Scientist: I have two sequences here, a bacterial LytR C-terminal domain-containing protein and an antibody Fv made against it.
Target: MSGFLIRAERKPDVNHAFAIPPVQGRLIVEVLNGTGRQGVARAATRMLRSHGVDVVFLGNADSAEGITRVIVRRGDPERARTVAGVLGAGKIVVLSDTFRRVDVSVILGKDFRPKLGIHP
Starting Fv, VH then VL: VH: QVQLQQSGPELVKPGASVKISCKASGYTFTKYAMSWVKQRPGEGPEWIGRIYPKSGITSSTGKFKDKATLTADKSSNTAYIHLSSLTSEDSAVYFCARSLYSDTFFYWGQGTTLTVSS VL: DIQMTQSPASLSASVGEAVTITCRLSENILTALAWYQQKQGKSPQLLVYRTSILAEGVPSRFSGSGSGTQFSLKINSLQPEDFGTYYCQHYFDDPLTFGGGTKLEIK

The predicted pose of the binder on its target:
Amino acid sequence: MSGFLIRAERKPDVNHAFAIPPVQGRLIVEVLNGTGRQGVARAATRMLRSHGVDVVFLGNADSAEGITRVIVRRGDPERARTVAGVLGAGKIVVLSDTFRRVDVSVILGKDFRPKLGIHP
Amino acid sequence: QVQLQQSGPELVKPGASVKISCKASGYTFTKYAMSWVKQRPGEGPEWIGRIYPKSGITSSTGKFKDKATLTADKSSNTAYIHLSSLTSEDSAVYFCARSLYSDTFFYWGQGTTLTVSS
Amino acid sequence: DIQMTQSPASLSASVGEAVTITCRLSENILTALAWYQQKQGKSPQLLVYRTSILAEGVPSRFSGSGSGTQFSLKINSLQPEDFGTYYCQHYFDDPLTFGGGTKLEIK
């Protein structure tokens, strides 16, 4: 598996038939709270980190959301299914963005049900 | 071009209420949260709260829970802050601010000076 | 609530000098920190967000760095228009808070 092939991929529209090799290392994620409820992004972050996901940014979304979205920014879209699986929610959308330093952006919506009873 | 135009200065008596407006233009009003910030003379900014105009959902700093009510009118692209039971502590400049990304405030209104005097 | 300590409270410097302003937080906010400049009588202006990303139109002599609980804003080769008051702001979780400010004055 060559790091060159991974780094050459900027936008999928140029290489529609070309398979993208899996990105090695930790899955890097940002988490945005679109629910309007305090603490939900922290709960999602704990869930993701317990499954080896590197959450590098946490904040509020630009708008309130009914449905959680798991947005692929770079790398293999299949890794977004891992994120959605861990969260138990999320519509997978591919919207590449060269200015973000994350593999996936999670925008939490009201459909997200965190496991708040795990600890205080 | 994004612009946030606030209503003019207010001079009010203690115990009164006031409603300050922030009219947005140059972007889709319902796509971004609007925040309100208080700044007393010689002090730093203090975040009051945020409203999501599409849903009407708000969040605010606890000290403003019973002081400030945030609303938005989607038909006029205008956000409002209603301040009640005014005291001299409420004398300040009030800004509306729209986020660039998350709660980072790139676009600001010009500010509205509120003076509460007896 | 997340506590913020901004230092120094005031700073005097000459045009052409470099300065550094710091912001320390009571808990790890990852990279959710912004810097603002405010001129007297004006609205704050966003300089930096997500710790190190310059807002549109901000000159490259400004730079942000840090992570977790400690962050810095550096201004290289100060210009006359750089004097004013600077604020850090976290946006990690509600309530959002601003630092106490750093007044940057001409020496």
């Amino acid at each position: 598996m060559s790091g060159f092939l991974i780094r050459a991929e900027r936008k999928p529209d140029v290489n529609h038939a070309f398979a993208i090799p899996p990105v090695q290392g930790r899955l890097i994620v940002e988490v945005l709270n679109g629910t309007g409820r305090q603490g939900v992004a922290r709960a999602a972050t704990r869930m993701l980190r317990s499954h080896g996901v590197d959450v590098v940014f946490l904040g509020n979304a630009d708008s309130a959301e009914g449905i959680t979205r798991v947005i692929v920014r770079r790398g293999d879209p299949e890794r977004a299914r891992t994120v959605a699986g861990v969260l138990g929610a999320g519509k997978i959308v591919v919207l590449s963005d060269t200015f973000r330093r994350v593999d996936v952006s999670v925008i939490l919506g009201k459909d997200f049900r965190p496991k708040l009873g795990i600890h205080p | 071009q994004v612009q946030l135009q606030q209503s003019g200065p207010e001079l009010v008596k203690p115990g009164a209420s006031v409603k300050i407006s922030c009219k947005a233009s140059g972007y889709t009003f319902t796509k971004y949260a609007m925040s309100w910030v208080k700044q007393r003379p010689g002090e730093g900014p203090e975040w009051i709260g945020r409203i999501y105009p599409k849903s009407g959902i708000t969040s605010s700093t606890g000290k403003f829970k019973d002081k400030a009510t945030l609303t938005a009118d989607k038909s006029s692209n205008t956000a409002y802050i209603h301040l009640s039971s005014l005291t001299s502590e409420d004398s300040a400049v009030y800004f509306c601010a729209r986020s660039l990304y998350s709660d980072t405030f790139f676009y600001w209104g010009q500010g509205t000076t509120l003076t509460v005097s007896s | 609530d997340i506590q913020m300590t901004q230092s120094p409270a005031s700073l005097s410097a000459s045009v052409g000098e470099a300065v550094t302003i710091t912001c320390r937080l009571s808990e790890n906010i990852l990279t959710a920190l912004a810097w603002y400049q405010q001129k007297q009588g004006k609205s704050p202006q966003l300089l930096v967000y997500r710790t190190s990303i310059l807002a549109e139109g901000v000159p490259s002599r400004f730079s942000g760095s840090g992570s977790g609980t400690q962050f810095s804003l550096k201004i290289n080769s100060l210009q006359p228009e750089d004097f004013g008051t600077y604020y850090c702001q976290h946006y990690f979780d509600d309530p959002l808070t601003f630092g106490g400010g750093t007044k940057l004055e001409i020496k």
Where does the Fv sit?

Colleague: Structures and binding calls alike are computed here, not measured. Residues are numbered sequentially along each chain. The modelled site centres on the target's Phe57 and Leu58, with the loop from Asn60 to Ala64 on one side and charged Glu30, Arg42 and Arg100 nearby. VH mostly covers the loop: Tyr52 hydrogen-bonds to the backbone of Ala61 and lies against Asp62, Ser63 and Ala64. VL covers Phe57 with Leu30, Ala32, Arg50 and Tyr91, while its Glu27 and Asp93 form salt bridges with Arg42. This Fv is our first template.

Scientist: Take Y52M in CDR-H2 of VH with A32W in CDR-L1 of VL. Any binding benefit from Y52M/A32W?

Colleague: None. It's a large predicted liability, and the template stays. Tyr52 had its hydrogen bond and broad loop contact, and Ala32 sat against Phe57. The variant has no reliable modelled placement, so its new contacts can't be read. Methionine cannot replace the tyrosine hydroxyl's hydrogen bond, and tryptophan is far bulkier than alanine. Either could plausibly hurt, but the pair doesn't say which does.

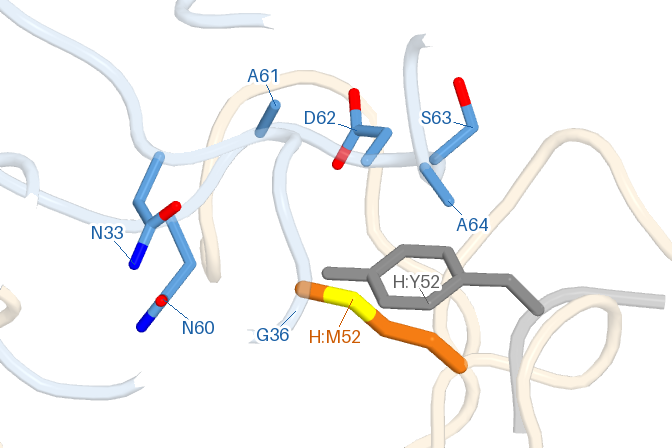
VH Y52M beside target residues Asn33, Gly36 and Asn60 to Ala64, with the old side chain gray, the new one orange and the target blue. Throughout, dashed lines are the polar contacts of just the one model drawn; some don't hold up in repeat predictions, and the text doesn't count them.

Scientist: Now a smaller step at the same VL position. Does A32S alone strengthen or weaken the complex with the target?

Colleague: It strengthens it, by prediction, and A32S becomes the template. Ser32 still touches Phe57, as alanine did, and its side chain adds a hydrogen bond to the backbone of Leu58. VL Arg50 also gains one to the backbone of Arg100. A likely reason is that serine brings a polar group with almost no extra bulk.

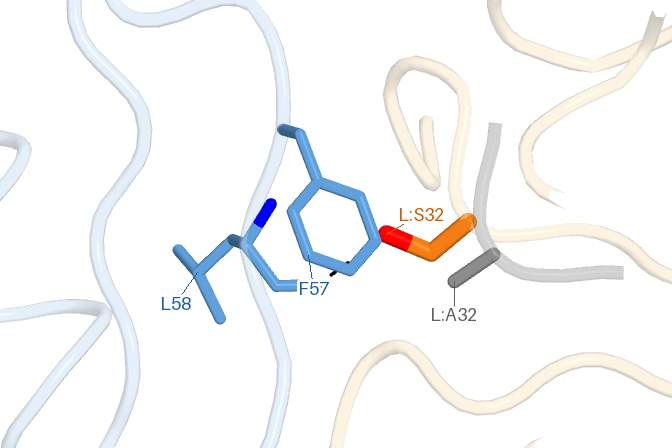
VL A32S next to target residues Phe57 and Leu58.

Scientist: What about a charge there? Put S32D in VL together with L100I in CDR-H3 of VH. Is binding to the target diminished in the L100I/S32D variant?

Colleague: Yes, strongly diminished in the prediction, so the template is unchanged. Ser32 had its Phe57 contact and its hydrogen bond to Leu58, whereas VH Leu100 only grazed Asp62. No trustworthy arrangement emerges for the variant. Aspartate would place a negative charge beside an aromatic ring, which may be costly, but the two substitutions aren't separated.

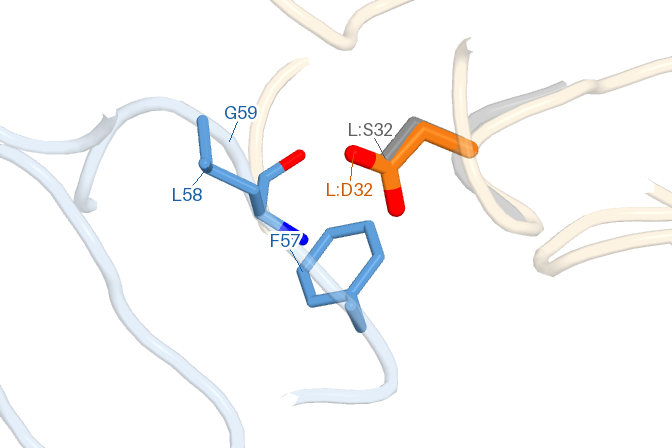
VL S32D, with the variant laid onto the earlier design's pose, near target residues Phe57, Leu58 and Gly59.

Scientist: Next, A33V in CDR-H1 of VH and P95W in CDR-L3 of VL. Any binding benefit from A33V/P95W?

Colleague: None; the model expects a large loss, and the template stands. VH Ala33 pairs with the target's Asp62, backbone to backbone, while VL Pro95 has only slight contact with Gln38. The variant's placement is too uncertain to show what replaces them. Both new side chains are bulkier, so crowding is a possible reason, at one position or both.

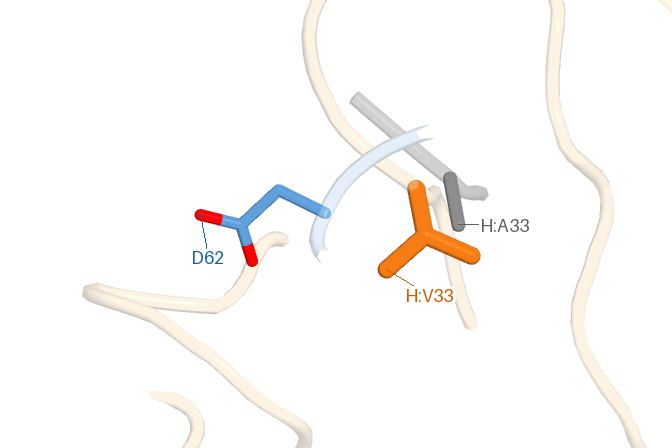
VH A33V beside target residue Asp62.

Scientist: Back to VH Tyr52, removing only its hydroxyl, plus a glycine in CDR-H3. Does Y52F/Y101G strengthen or weaken the complex?

Colleague: It weakens it, according to the prediction, and the template holds. Phe52 keeps the contacts with Asp62, Ser63 and Ala64 but loses the hydrogen bond to Ala61. Tyr101 had hydrogen-bonded to Glu30 and touched Phe57 and Arg100; Gly101 merely brushes Asp62. VL Arg50 also loses its hydrogen bond to the backbone of Arg100, leaving two positive charges close together. Lost polar contacts probably matter, though the share of each substitution is unknown.

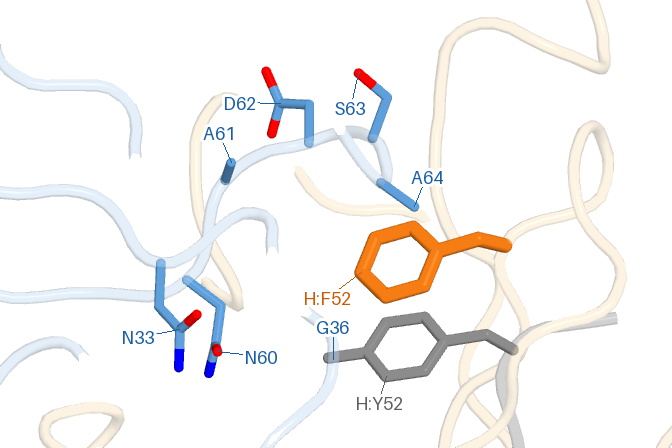
VH Y52F beside target residues Asn33, Gly36 and Asn60 to Ala64.

Scientist: Consider K31N in CDR-H1 of VH with D93H in CDR-L3 of VL. Is binding diminished in the K31N/D93H variant?

Colleague: Yes, and by a wide predicted margin; the template remains. VH residue 31 makes only light contact with Asp62 and Ser63 either way. VL Asp93 had a salt bridge with the target's Arg42. His93 still touches and hydrogen-bonds to that arginine, but without the negative charge, which is the likeliest reason for the drop. Nearby, VL Phe92 loses Arg42 and Asp94 loses its backbone hydrogen bond to Gln38. Small gains elsewhere, including VH Tyr101 against Leu32, don't compensate.

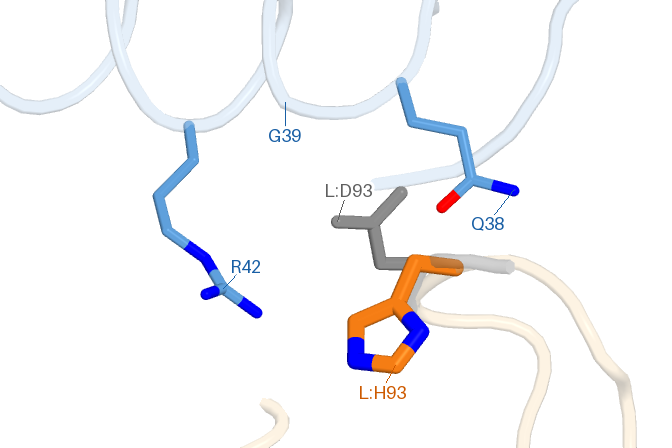
VL D93H near target residues Gln38, Gly39 and Arg42.

Scientist: Then a single substitution in CDR-H2 of VH. Any binding benefit from R50N?

Colleague: No, a severe predicted liability, so the template is kept. Arg50 lies against the target's Asn60. Asn50 has no lasting contact with the target, and the whole Fv is modelled in a different pose. Asparagine is shorter and uncharged, so it may simply fail to replace arginine's reach. As the only substitution, it carries the blame, even if the shifted pose obscures how.

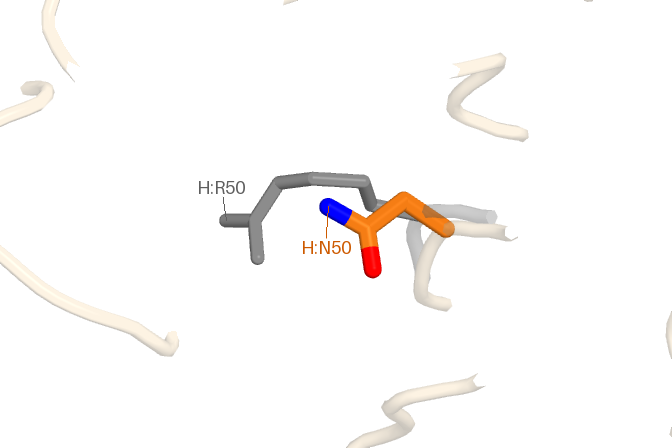
VH R50N, with the old binder laid onto the new pose and no target residue close enough to be drawn.

Scientist: Now two polar replacements in VH, one in CDR-H1 and one in CDR-H3. Does A33S/L100Q strengthen or weaken the complex?

Colleague: The prediction is that it strengthens it, and this variant becomes the template. Ser33 keeps alanine's backbone pairing with Asp62, and Gln100 grazes Asp62 much as leucine did. The new contact comes from their neighbour Tyr101, whose backbone now hydrogen-bonds to Asp62. That may help, but the contacts don't show which substitution matters.

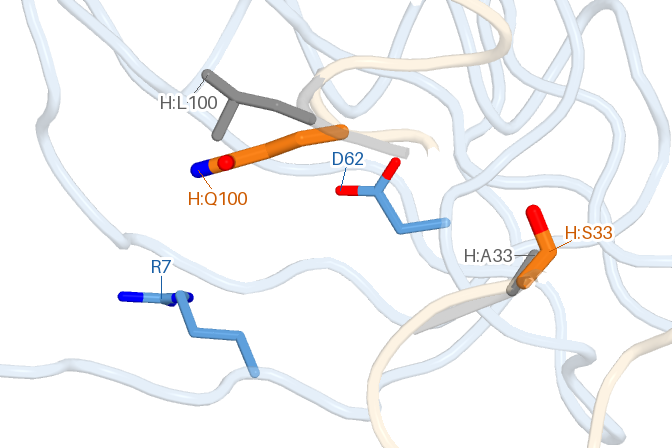
VH A33S and L100Q near target residues Arg7 and Asp62.

Scientist: Try one more methyl group at VH 33, and trade an aromatic ring in CDR-L3 of VL for an aliphatic chain. Is binding diminished in the S33T/F92L variant?

Colleague: Yes, it is predicted to be diminished, and the template stays put. Thr33 loses the backbone pairing and only skims Asp62. Leu92 still meets Leu58 but gives up phenylalanine's contact with Arg42. VH Tyr32 also comes away from Asp62, and Tyr52 loses its hydrogen bond to Ala61. Leucine's lack of an aromatic face for Arg42 is one plausible cause; the changes at VH 33 are another.

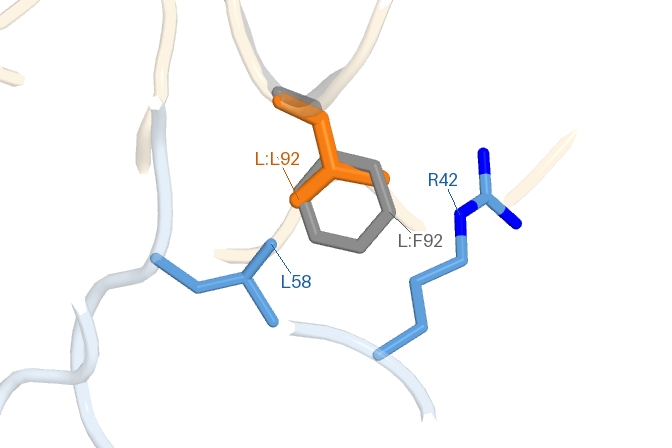
VL F92L, with the old binder laid onto the new pose, near target residues Arg42 and Leu58.

Scientist: Any binding benefit from K31D/Y52Q, both in VH?

Colleague: None; the model calls it a liability, and the template is retained. Asp31 touches Asp62 and Ser63 as lightly as lysine did. Gln52 keeps only Ala64, losing tyrosine's hydrogen bond and its contact with Asp62 and Ser63. Arg50 also leaves Asn60, while the Ser33 side chain gains a hydrogen bond to the backbone of Asp62. The smaller contact area of Gln52 probably contributes, though Asp31 also puts like charge near Asp62.

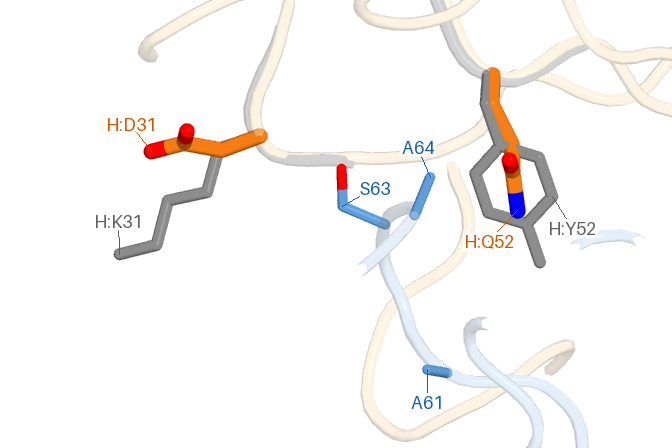
VH Y52Q and K31D, with the old binder laid onto the new pose, near target residues Ala61, Ser63 and Ala64.

Scientist: Suppose both CDR-L3 aspartates in VL go. Does D93Y/D94G strengthen or weaken the complex?

Colleague: It weakens it badly in the prediction, leaving the template as it was. Asp93 had its salt bridge with Arg42, and Asp94 hydrogen-bonded to Asn60 and, through its backbone, to Gln38. The variant yields no dependable placement. Removing two negative charges near Arg42 is a reasonable explanation, but it can't be divided between them.

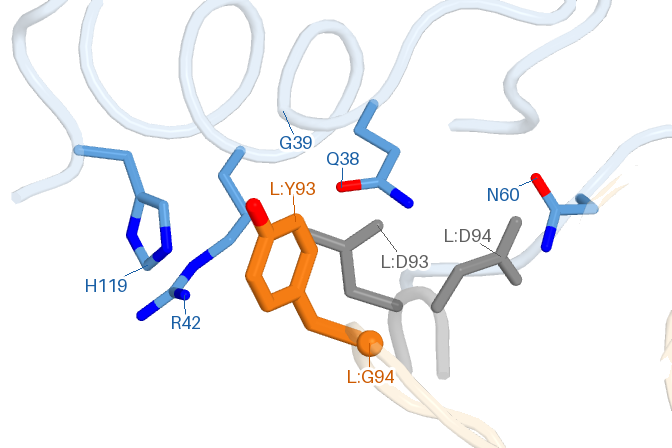
VL D93Y and D94G near target residues Gln38, Gly39, Arg42, Asn60 and His119.

Scientist: Two more in CDR-H3 of VH: Y101N and D103Q. Is binding diminished in the Y101N/D103Q variant?

Colleague: No; it is enhanced, by prediction, and this variant is the new template. Asn101 keeps the backbone hydrogen bond to Asp62. Gln103 gives up aspartate's hydrogen bond to Asn60 and rests against Phe57 instead. Around them, Ser99 gains a hydrogen bond to Asp62, Ile57 reaches Lys110, and Ser102 moves from Phe57 and the Asn60 backbone to Leu32. Losing a negative charge near Asp62 may help, but the two substitutions share the credit.

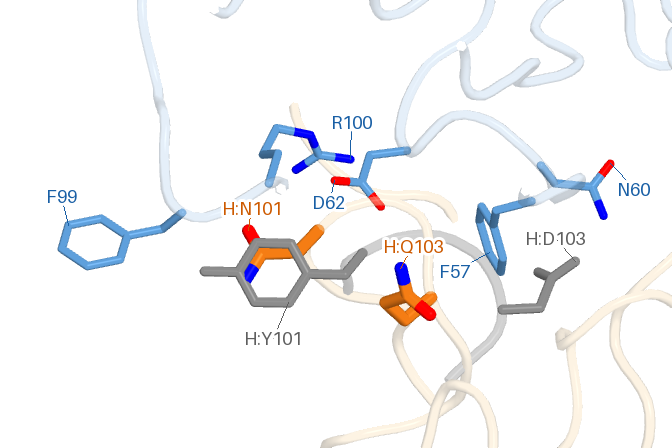
VH Y101N and D103Q near target residues Phe57, Asn60, Asp62, Phe99 and Arg100.

Scientist: Any binding benefit from S59L in CDR-H2 of VH with F92Y in VL?

Colleague: No benefit, no harm: the variant is predicted to be about level, so the template isn't replaced. Ser59 grazed Gly36, while Leu59 lies against Arg37. Tyr92 keeps phenylalanine's contacts with Arg42 and Leu58. VL Arg50 regains its hydrogen bond to the Arg100 backbone, but VH Tyr52 loses the one to Ala61 and Ile57 loses Lys110. Gains and losses may roughly cancel.

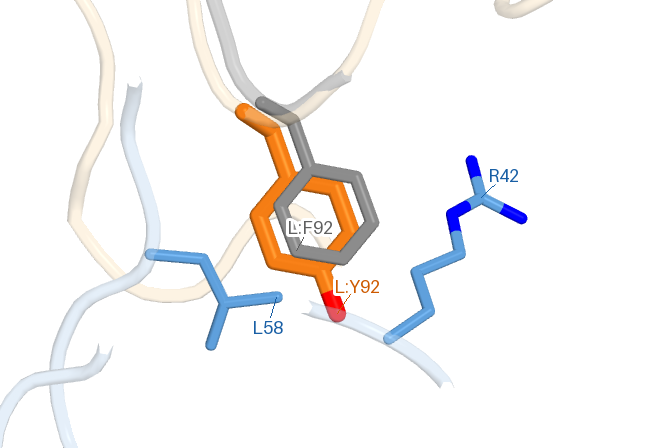
VL F92Y near target residues Arg42 and Leu58.

Scientist: Put a large aromatic at VH 33 and a threonine at VH 57. Does S33F/I57T strengthen or weaken the complex?

Colleague: It weakens it, with a large predicted drop, and the template survives. Phe33 keeps the backbone pairing and even adds contact with Asp62, Ser63 and Ala64. However, Thr57 loses Lys110, Tyr32 loses Asp62, Arg50 loses Asn60, and Tyr52 loses its hydrogen bond. The bulk of Phe33 may displace its neighbours, though I57T could share the blame.

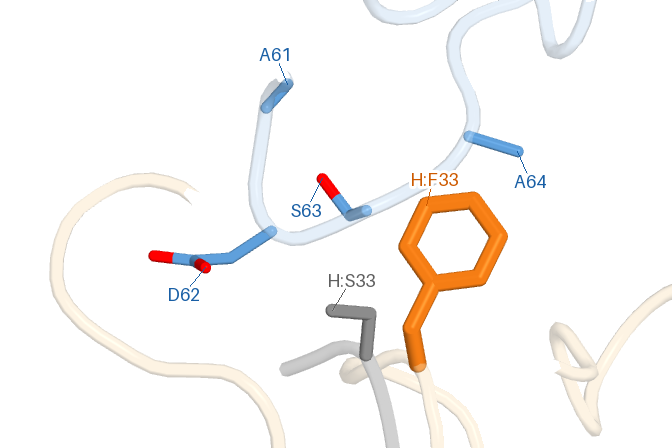
VH S33F near target residues Ala61, Asp62, Ser63 and Ala64.

Scientist: And F92Y in VL by itself, without the leucine at VH 59? Is binding diminished?

Colleague: Yes, diminished in the prediction, and the template stands. Tyr92 touches Arg42 and Leu58 just as phenylalanine did, so the local contacts don't explain the loss. Further away, VH Ile57 loses Lys110 and Ser102 swaps Leu32 for Phe57, while Gln103 gains contacts with Asn60 and Ala61. Since the pair with S59L came out level, Leu59 may offset the cost of Tyr92.

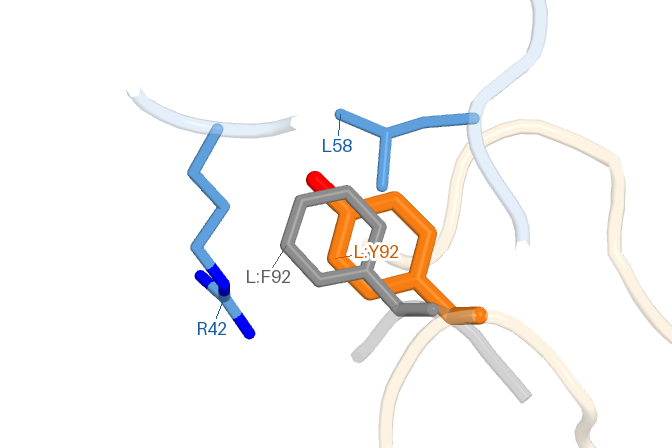
VL F92Y as a single substitution, near target residues Arg42 and Leu58.

Scientist: One in CDR-H3 of VH and one in CDR-L3 of VL: any binding benefit from N101F/P95L?

Colleague: None, and a large predicted liability; the template is unchanged. Phe101 keeps the backbone hydrogen bond to Asp62, and Leu95 makes fuller contact with Gln38 than proline did. But VL Asp94 loses its backbone hydrogen bond to Gln38, and Asp93 loses some contact with Arg42. Leu95 may disturb that loop. Aromaticity at VH 101 isn't an obvious culprit, since tyrosine served there earlier.

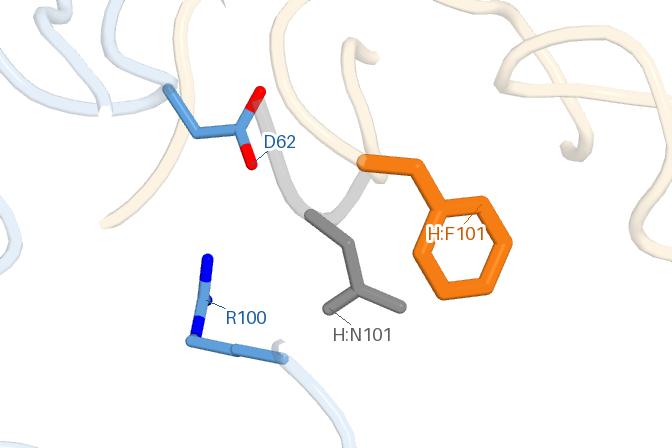
VH N101F near target residues Asp62 and Arg100.

Scientist: So which design comes out best?

Colleague: The template from Y101N/D103Q. It carries A33S/L100Q/Y101N/D103Q in VH and A32S in VL, and is predicted to bind far better than the starting Fv.
Final Fv, VH then VL: VH: QVQLQQSGPELVKPGASVKISCKASGYTFTKYSMSWVKQRPGEGPEWIGRIYPKSGITSSTGKFKDKATLTADKSSNTAYIHLSSLTSEDSAVYFCARSQNSQTFFYWGQGTTLTVSS VL: DIQMTQSPASLSASVGEAVTITCRLSENILTSLAWYQQKQGKSPQLLVYRTSILAEGVPSRFSGSGSGTQFSLKINSLQPEDFGTYYCQHYFDDPLTFGGGTKLEIK

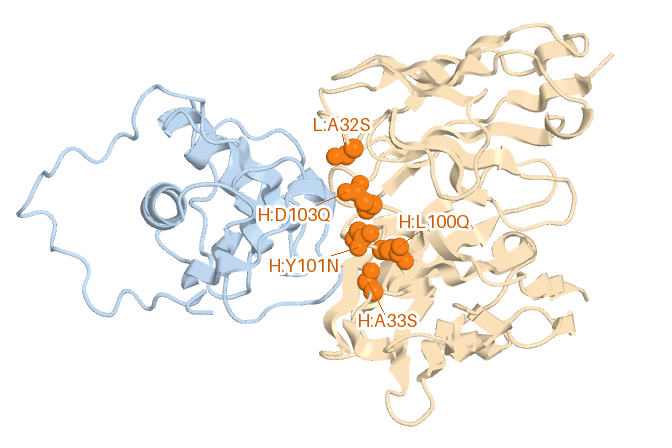
The whole final complex, with the target pale blue, the binder pale orange and the side chains that differ from the start shown as orange spheres.

Scientist: What does this target want from a binder?

Colleague: The predictions favor small, polar contacts around Phe57 and Asp62, framed by a few larger anchors. At VL 32, serine is the clearest gain, because it was tested alone; tryptophan and aspartate appear only in losing pairs. At VH 33, keep the side chain small: serine sits in a winning pair, while valine, threonine and phenylalanine all sit in losing ones.

Keep VH Arg50 against Asn60, since its loss alone is costly. Keep VH Tyr52 for both its hydroxyl and its ring: methionine, phenylalanine and glutamine all accompany losses, though never alone. For Arg42, the predictions favor negative charge at VL 93 and phenylalanine at VL 92, where tyrosine alone does worse. Leave VL Pro95 in place too, as both bulkier replacements come in poor variants.

In CDR-H3, asparagine at VH 101 and glutamine at VH 103 work as a pair, with their separate shares unresolved. Above all, avoid bulk where the fit is close, and don't trade away charge that faces Arg42.